# A nanobody against a bacterial PqqD family protein

The target was a bacterial PqqD family protein: MKPETRLGPNTADVAAKVIDGEAIIMNLANGLYFSMDEVGSAVWEMVEAGFSLGEMSDRLQARYDADRETIAGDVNRIAQQLLDEGLVVETEADAPLNDGPGGDGGGGSYAAPTLNRYDDMADLLALDPPMPGLGALPE

The starting nanobody, numbered sequentially along its chain: QVQLVESGGGLVQAGDSLRLSCAASGRTSHLLYMGWFRQAPGKERERVASIDLLEVFIDYADSVKGRFTISRDNAKRTLYLQMNTLKPEDTAVYYCAARSMSRDTYWGQGTQVTVSS

Backbone model:
């Protein structure tokens, strides 16, 4: 994807929240859950704010101790994964919707973002696990 | 690595309200589903209500629809059950439960709710 490409959440089919520095995202069309931590959650917030991929890379470089080429490669990779899972769509906006996530200052430790996928979460409401006995807790 | 602690149970009259709370501690950002269950003496445990982390899937047992409301406050890491128009049939031990994204299941110790006629 080009640096000027802008993505937005696929709001028709996605619910998401950022909780304790982690983005939790659900594709409502198929019921799959996803998570991204630290850098990935910042990317999600910038997607919500309408930043271009180039602007995302600039913001991450200002915040973290990784070089621009590494960050841009990771941003392209994670953006493509988000597209492939139907979590984002390309937009035709020509500017961000807001200022996006606040910076923490420079030099933070960088870890490449990952999109974690969680299948079969609907069966969590199959609610017949054994109850622990009174006073007996798993160790 | 998650502990759940219920509070807010007690003895009330039919028609009264109670609010149960469940405080979650530990790694709570991964609690994908939380719910309230109850067990009356001599009965099987039943699901009362459940809610997912994104508050998209909210479900109730037929016997409590319109009277009970489940909610969660992710900032406070707390699950709630507002119980209105209580009936003697609602008498039970109420348990908080959670299921993580890693499929671990956690249960609270329970809180007694007793509704007298």
């Amino acid at each position: 994807m080009k640096p000027e490409t802008r993505l937005g959440p696929n709001t028709a089919d996605v619910a998401a929240k950022v909780i304790d520095g982690e983005a939790i995202i659900m594709n409502l069309a198929n019921g799959l859950y996803f998570s991204m931590d630290e850098v990935g959650s910042a990317v999600w917030e910038m997607v919500e704010a309408g930043f271009s991929l180039g602007e995302m890379s600039d913001r991450l470089q200002a915040r973290y101790d990784a070089d621009r080429e590494t960050i841009a490669g990771d941003v392209n990779r994670i953006a493509q994964q988000l597209l492939d899972e139907g979590l984002v769509v390309e937009t035709e906006a020509d500017a961000p919707l807001n200022d996006g996530p606040g910076g923490d200052g420079g030099g933070g430790s960088y870890a490449a973002p990952t999109l974690n996928r969680y299948d079969d979460m609907a069966d969590l409401l199959a609610l017949d696990p054994p109850m622990p006995g009174l006073g007996a807790l798993p160790e | 690595q998650v502990q759940l602690v219920e509070s807010g149970g007690g003895l009330v009259q039919a028609g009264d309200s109670l609010r149960l709370s469940c405080a979650a501690s530990g790694r709570t950002s991964h609690l994908l589903y939380m719910g309230w269950f109850r067990q009356a003496p001599g009965k099987e445990r039943e699901r009362v209500a459940s809610i997912d982390l994104l508050e998209v899937f909210i479900d109730y047992a037929d016997s409590v629809k319109g009277r009970f409301t489940i909610s969660r406050d992710n900032a406070k890491r707390t699950l709630y059950l507002q119980m209105n128009t209580l009936k003697p049939e609602d008498t039970a031990v109420y348990y908080c439960a959670a299921r993580s994204m890693s499929r671990d299941t956690y249960w609270g110790q329970g809180t007694q709710v007793t509704v007298s006629s």

Every structure and outcome here was computed, so effects on binding are informed guesses rather than measurements.

## CDR3, CDR2 and the surface around the target's Tyr33

We began with S29T/R99K, which left predicted affinity essentially unchanged. In CDR1, Ser29 had only grazed the target's Glu22, and threonine found no lasting partner. In CDR3, lysine lay against the target's Leu124 as arginine had, so either long side chain seemed adequate. The starting sequence remained the best design so far.

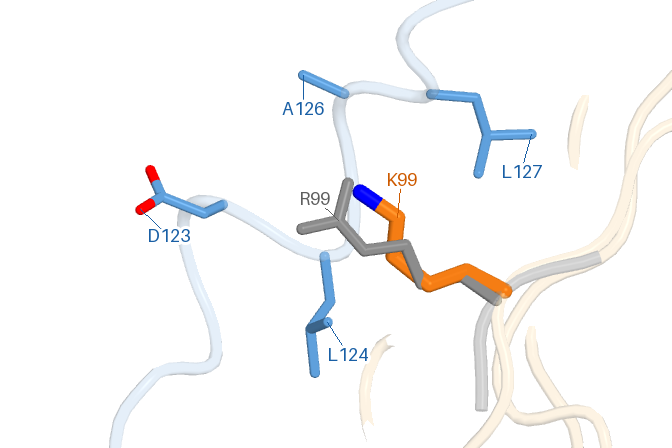
R99K near the target's Asp123, Leu124, Ala126 and Leu127, with the old side chain gray, the new one orange and target residues blue. Each close-up shows one of several predicted models, with close polar atoms joined by dashes; the discussion ignores those that don't recur across predictions.

Next came F57I/M101F, which was predicted to strengthen binding. In CDR2, Ile57 kept phenylalanine's contact with the target's Met26 and also reached Leu125. In CDR3, Phe101 retained methionine's partners, the target's Ile24 and Tyr118, and added its Tyr33. A phenyl ring plausibly suits that aromatic neighborhood, although either change could have supplied the gain. We carried both forward.

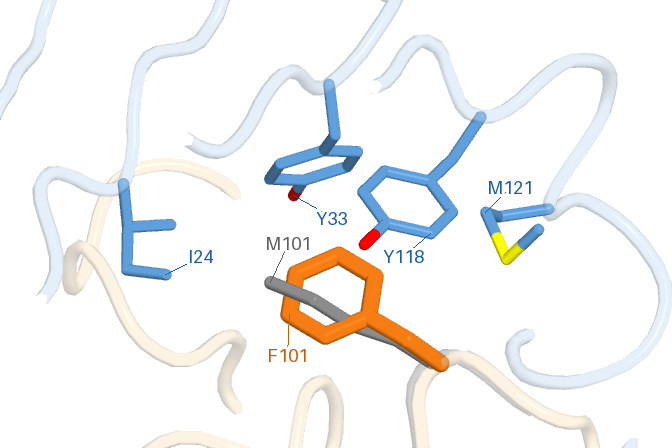
M101F among the target's Ile24, Tyr33, Tyr118 and Met121.

D52F/R103I ranked far lower than this new best. Asp52 in CDR2 had hydrogen-bonded to the target's Tyr33, while Arg103 in CDR3 had bonded to the backbone of the target's Asp120 and formed a salt bridge with Asp123. Neither replacement can make those side-chain bonds. The variant could not be placed reliably on the target, so its contacts are unknown, and we left it behind.

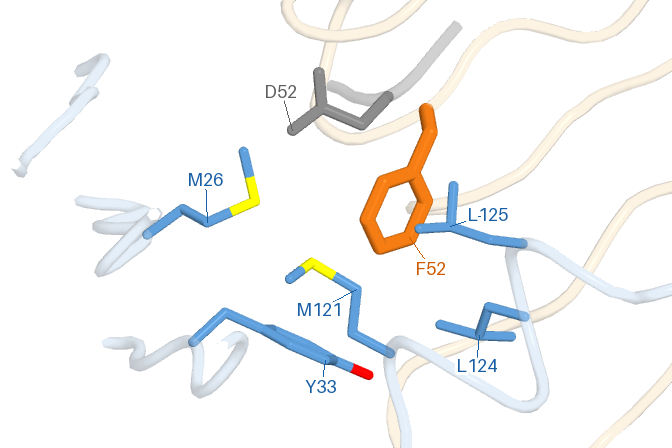
D52F near the target's Met26, Tyr33, Met121, Leu124 and Leu125.

With S29G/L54M/I57K, predicted affinity fell. Glycine gave up the hydrogen bond that Ser29 by then made to the target's Glu22. Leu54 in CDR2 had nestled among the target's Ala15, Ala16, Lys17, Ile24, Ile25, Met26 and Tyr33. Methionine lost Ile25 but gained a backbone hydrogen bond with Tyr33. Lys57 still met the target's Met26 and Leu125, though a charge beside those greasy residues may have been costly. None of these changes was kept.

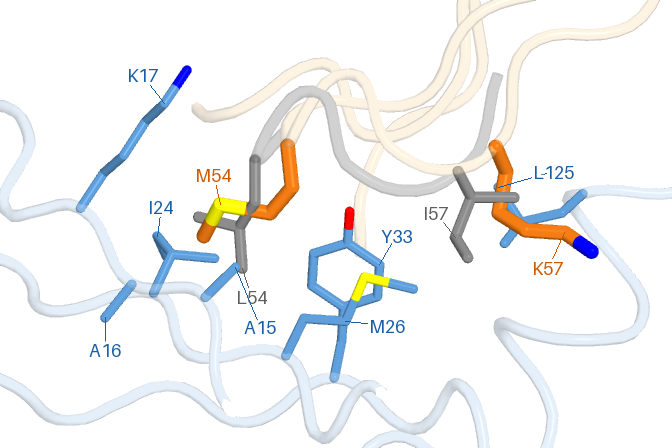
L54M and I57K beside the target's Ala15 to Lys17, Ile24, Met26, Tyr33 and Leu125.

R99H/F101Y was also expected to reduce affinity, and was dropped. His99 kept the target's Leu124 and added Leu125, but Tyr101 held only Tyr118, losing Ile24 and Tyr33. Elsewhere, the binder's Tyr33 and Phe37 parted from the target's Leu124 and Leu127, respectively. Perhaps the added hydroxyl made the ring harder to seat.

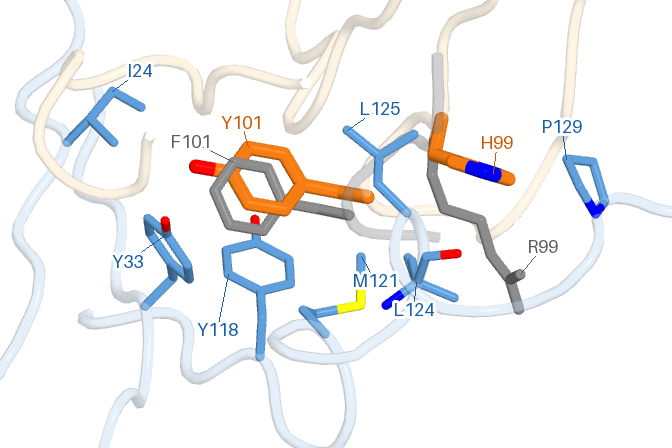
F101Y and R99H with the target's Ile24, Tyr33, Tyr118, Leu124 and Leu125.

L54I/F101E was predicted to destabilize the complex severely. Ile54 retained only the target's Ala15, Lys17 and Ile24, suggesting that where the side chain branches matters here. Glu101 touched just Tyr118, bringing a charge to a site that had held a hydrophobic ring. The binder's Arg77 also lost its salt bridge to the target's Asp20. The best design so far stood.

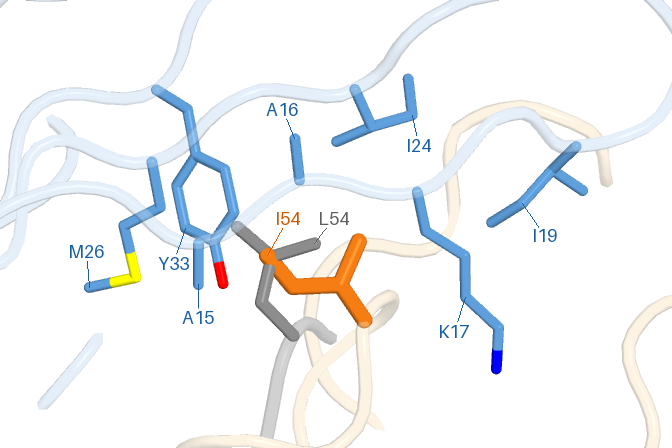
L54I against the target's Ala15 to Lys17, Ile24, Met26 and Tyr33.

## The target's helix and neighboring strands

The design carrying D59E/R103I ranked lower. Position 59 in CDR2 only brushed the target's Leu125, with either acid. Ile103 traded arginine's bonds to the target's Asp120 and Asp123 for a nonpolar contact with Leu124. That trade may have been unfavorable in this setting, but it was not tested alone. We kept neither change.

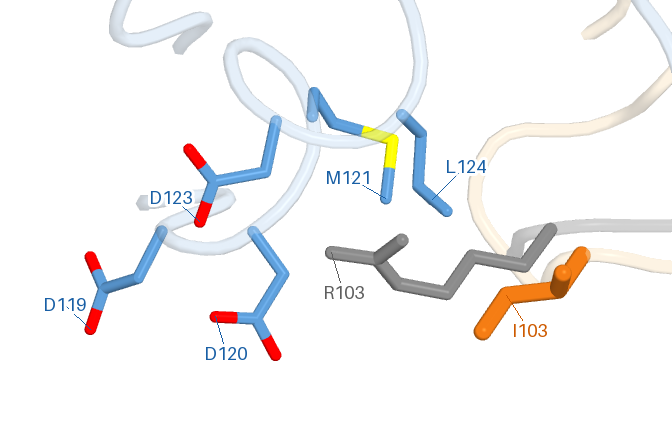
R103I near the target's Asp119, Asp120, Met121, Asp123 and Leu124.

For L54F/I57Y, predicted affinity fell sharply. Both rings kept all their predecessors' partners, and the binder's Leu32 even gained the target's Leu124. The visible loss was the salt bridge between the binder's Glu55 and the target's Lys17. Extra bulk may have strained CDR2, but the contacts hardly explain so large a drop. This pair was discarded too.

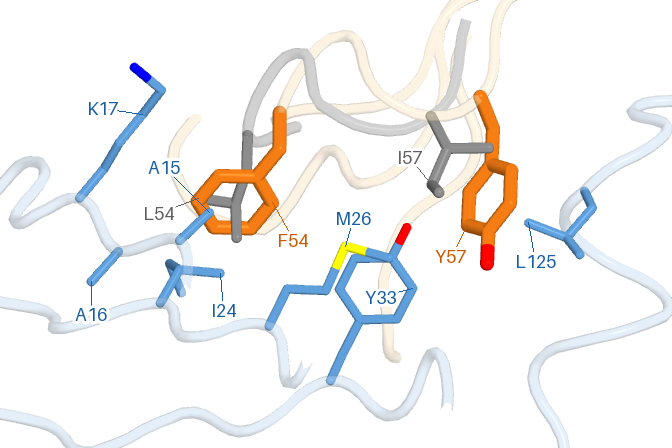
L54F and I57Y beside the target's Ala15 to Lys17, Ile24, Met26, Tyr33 and Leu125.

R27L/F101R was predicted to weaken binding greatly. Position 27 in CDR1 had no persistent contact before or after. Arg101 formed a salt bridge with the target's Glu22 and a hydrogen bond to Tyr118, but abandoned Ile24 and Tyr33. The binder's own Tyr33 picked up the target's Tyr33 and Met121. These additions apparently could not replace the phenyl ring, and we moved on without the changes.

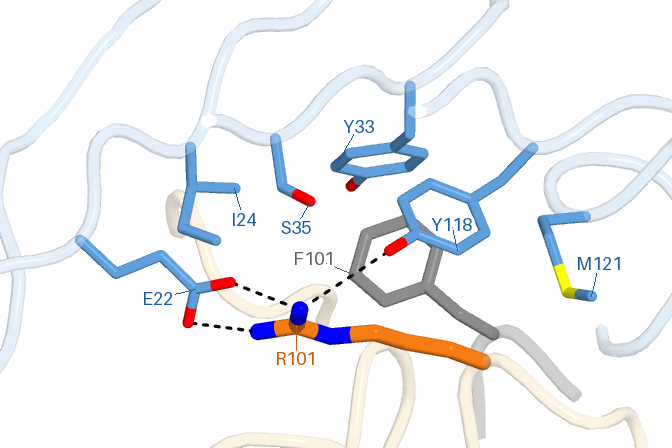
F101R among the target's Glu22, Ile24, Tyr33 and Tyr118.

Then came L53G/R103K, which ranked far lower and was set aside. Leu53 in CDR2 had covered the target's Ile19 and Ile24, whereas glycine merely skimmed Lys17. Lys103 exchanged arginine's bonds for a salt bridge to the target's Asp120 and contact with Met121, and the binder's Phe37 lost the target's Leu127. Uncovering the hydrophobic patch and loosening CDR2 seem the likelier causes.

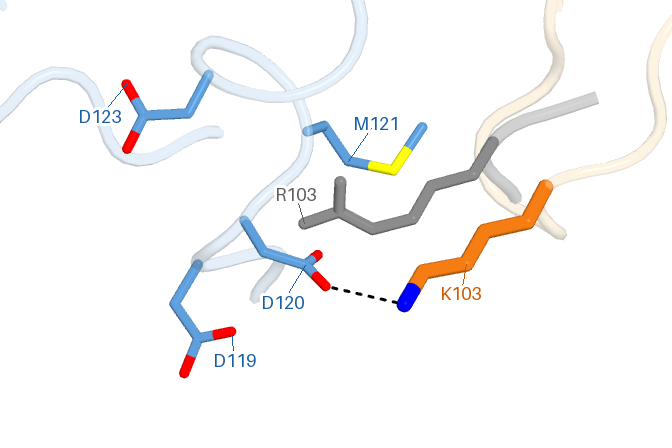
R103K near the target's Asp119, Asp120, Met121 and Asp123.

D52V/L54D was expected to reduce affinity drastically. Valine could not reproduce Asp52's hydrogen bond to the target's Tyr33, and aspartate put a charge in place of the well-enclosed Leu54. As in the other design that replaced Asp52, no dependable binding arrangement emerged, so these explanations remain inferences. Neither change survived.

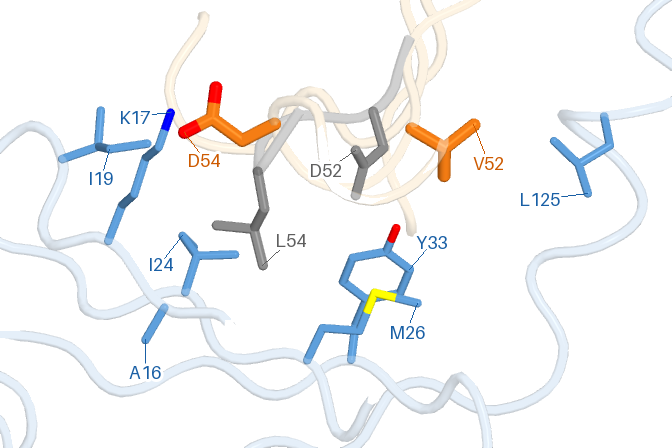
L54D and D52V, laid onto the earlier design's pose, near the target's Lys17, Ile24, Met26 and Tyr33.

S29D/A97E/F101S was predicted to destabilize the complex greatly. Asp29 lost serine's hydrogen bond to the target's Glu22, perhaps through charge repulsion, while position 97 in CDR3 stayed out of steady contact. Little Ser101 retained only the target's Tyr118. The binder shifted, gaining contacts through His30, Asp52 and Arg103, but its Phe37 lost the target's Leu127 and its Leu54 lost Ile25. The best design so far was still F57I/M101F.

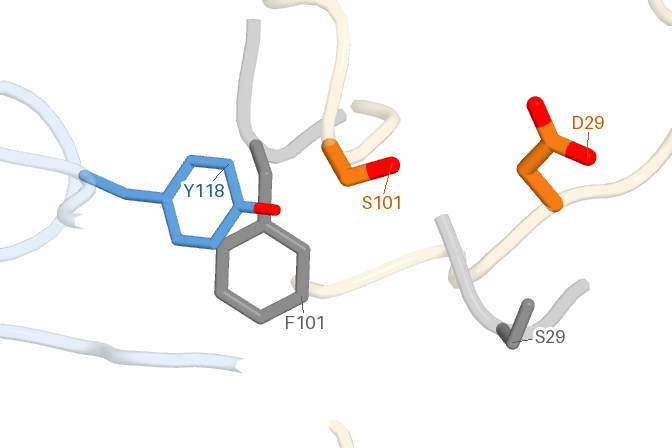
F101S and S29D with the target's Tyr118, the old binder laid onto the new pose.

## CDR1 and the target's loops

With T28I/L53I, predicted affinity rose. In CDR1, Thr28 had been at the fringe of the target's Asp20, whereas isoleucine settled against Ile19. Ile53 preserved leucine's contacts with the target's Ile19 and Ile24, and the binder's Ser29 nestled against Glu22. Fuller hydrophobic cover of Ile19 is a reasonable explanation, though the changes were not separated. This became the best design so far.

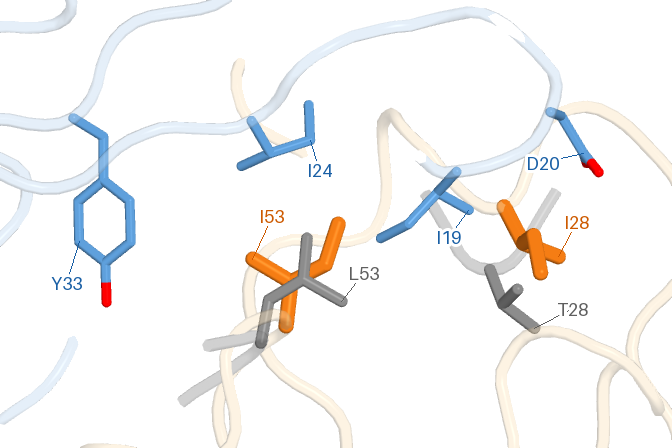
L53I and T28I near the target's Ile19, Asp20, Ile24 and Tyr33.

I28V/T105K ranked about level with it. The shorter Val28 lost the target's Ile19 and only grazed Asp20. In CDR3, position 105 swapped faint contacts with the target's Pro129 and Pro130 for equally faint ones with Ala126 and Asp128. The binder's Ile57 also lost the target's Leu125. That these losses cost so little cautions against crediting Ile28 alone for the previous gain. We stayed with Ile28 and Thr105.

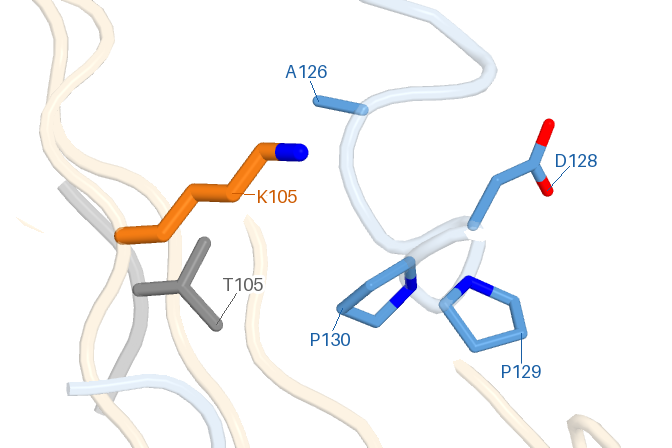
T105K beside the target's Ala126, Asp128, Pro129 and Pro130.

Y33I/G35L/R103G was expected to enhance affinity. In CDR1, the binder's Tyr33 had spanned the target's Leu125 and Pro129. Now Ile33 held Leu125, and Leu35 met Pro129 from a position where glycine had made no steady contact. Arg103 had by then been resting only against the target's Leu124, so glycine sacrificed no salt bridge.

Around them, the binder's Arg47 gained hydrogen bonds to the backbone of the target's Leu125 and Ala126, and Arg99 gained one to that of Leu127. Ile57 lost the target's Leu125, and Phe101 lost Ile24. Redistributing the bulk may have let this stretch of the target sit more snugly. All three changes were carried forward.

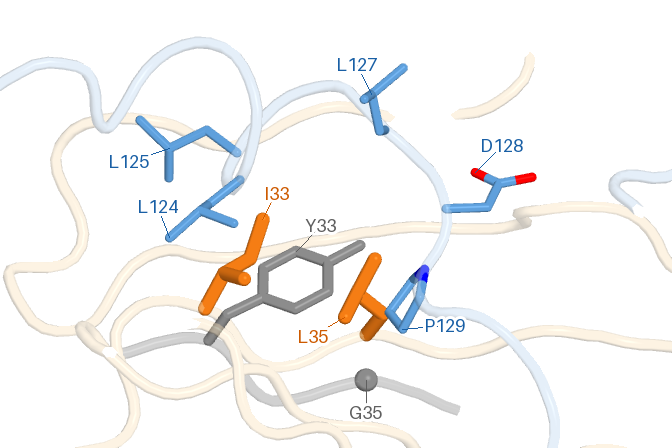
Y33I and G35L against the target's Leu124, Leu125 and Leu127 to Pro129.

I33Y/E55Y/F101Y was predicted to weaken binding sharply. The restored tyrosine at 33 still touched the target's Leu125, but may have been crowded beside the binder's new Leu35. Tyr55 in CDR2 stayed against the target's Lys17 without glutamate's salt bridge. Tyr101 kept the target's Tyr118 and exchanged its Tyr33 for Ile24. The binder's Leu32 also lost the target's Leu124 and Leu125, and Arg99 lost its backbone hydrogen bond. We did not adopt these changes.

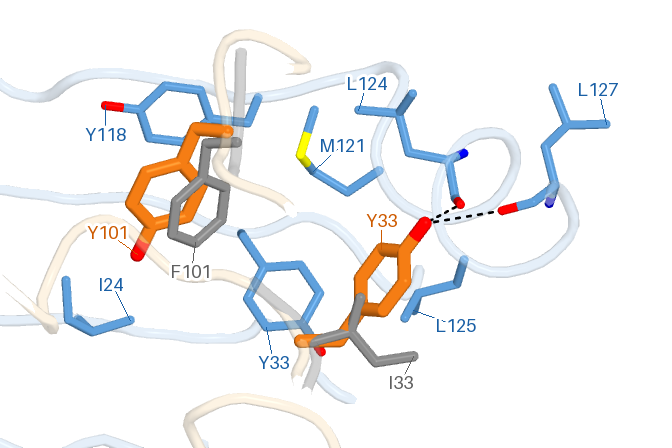
F101Y and I33Y among the target's Ile24, Tyr33, Tyr118, Leu124 and Leu125.

## The whole interface

The best design overall carried T28I/Y33I/G35L/L53I/F57I/M101F/R103G. It ranked far higher than the start, with a confidently predicted interface.

Its sequence was: QVQLVESGGGLVQAGDSLRLSCAASGRISHLLIMLWFRQAPGKERERVASIDILEVIIDYADSVKGRFTISRDNAKRTLYLQMNTLKPEDTAVYYCAARSFSGDTYWGQGTQVTVSS

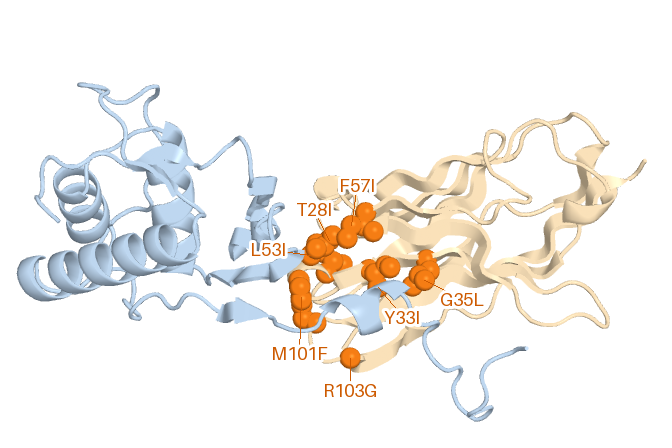
The final complex, with the target pale blue, the binder pale orange and side chains that differ from the start as orange spheres.

So what did this target want? On its strands, the predictions favored well-fitted hydrophobic side chains: the binder's Leu54 between the target's Ala15 to Lys17 and Ile24 to Met26, leucine or isoleucine at 53 over Ile19 and Ile24, and Phe101 against Tyr33 and Tyr118. Around these, they favored keeping the binder's Asp52 bonded to the target's Tyr33, Glu55 paired with Lys17, and Arg77 paired with Asp20.

Along the target's helix and proline-rich loop, they favored aliphatic residues at binder positions 32, 33 and 35, with Phe37 and Trp107 against the prolines and Arg47 and Arg99 bonding to the backbone. Arg103 was dispensable in that arrangement.

Because the changes came in groups, the warnings rest on recurring patterns. The predictions disfavored designs with a nonpolar residue at 52, no side chain at 53, a differently shaped or charged residue at 54, or a polar or charged one at 101, even when it brought a new salt bridge.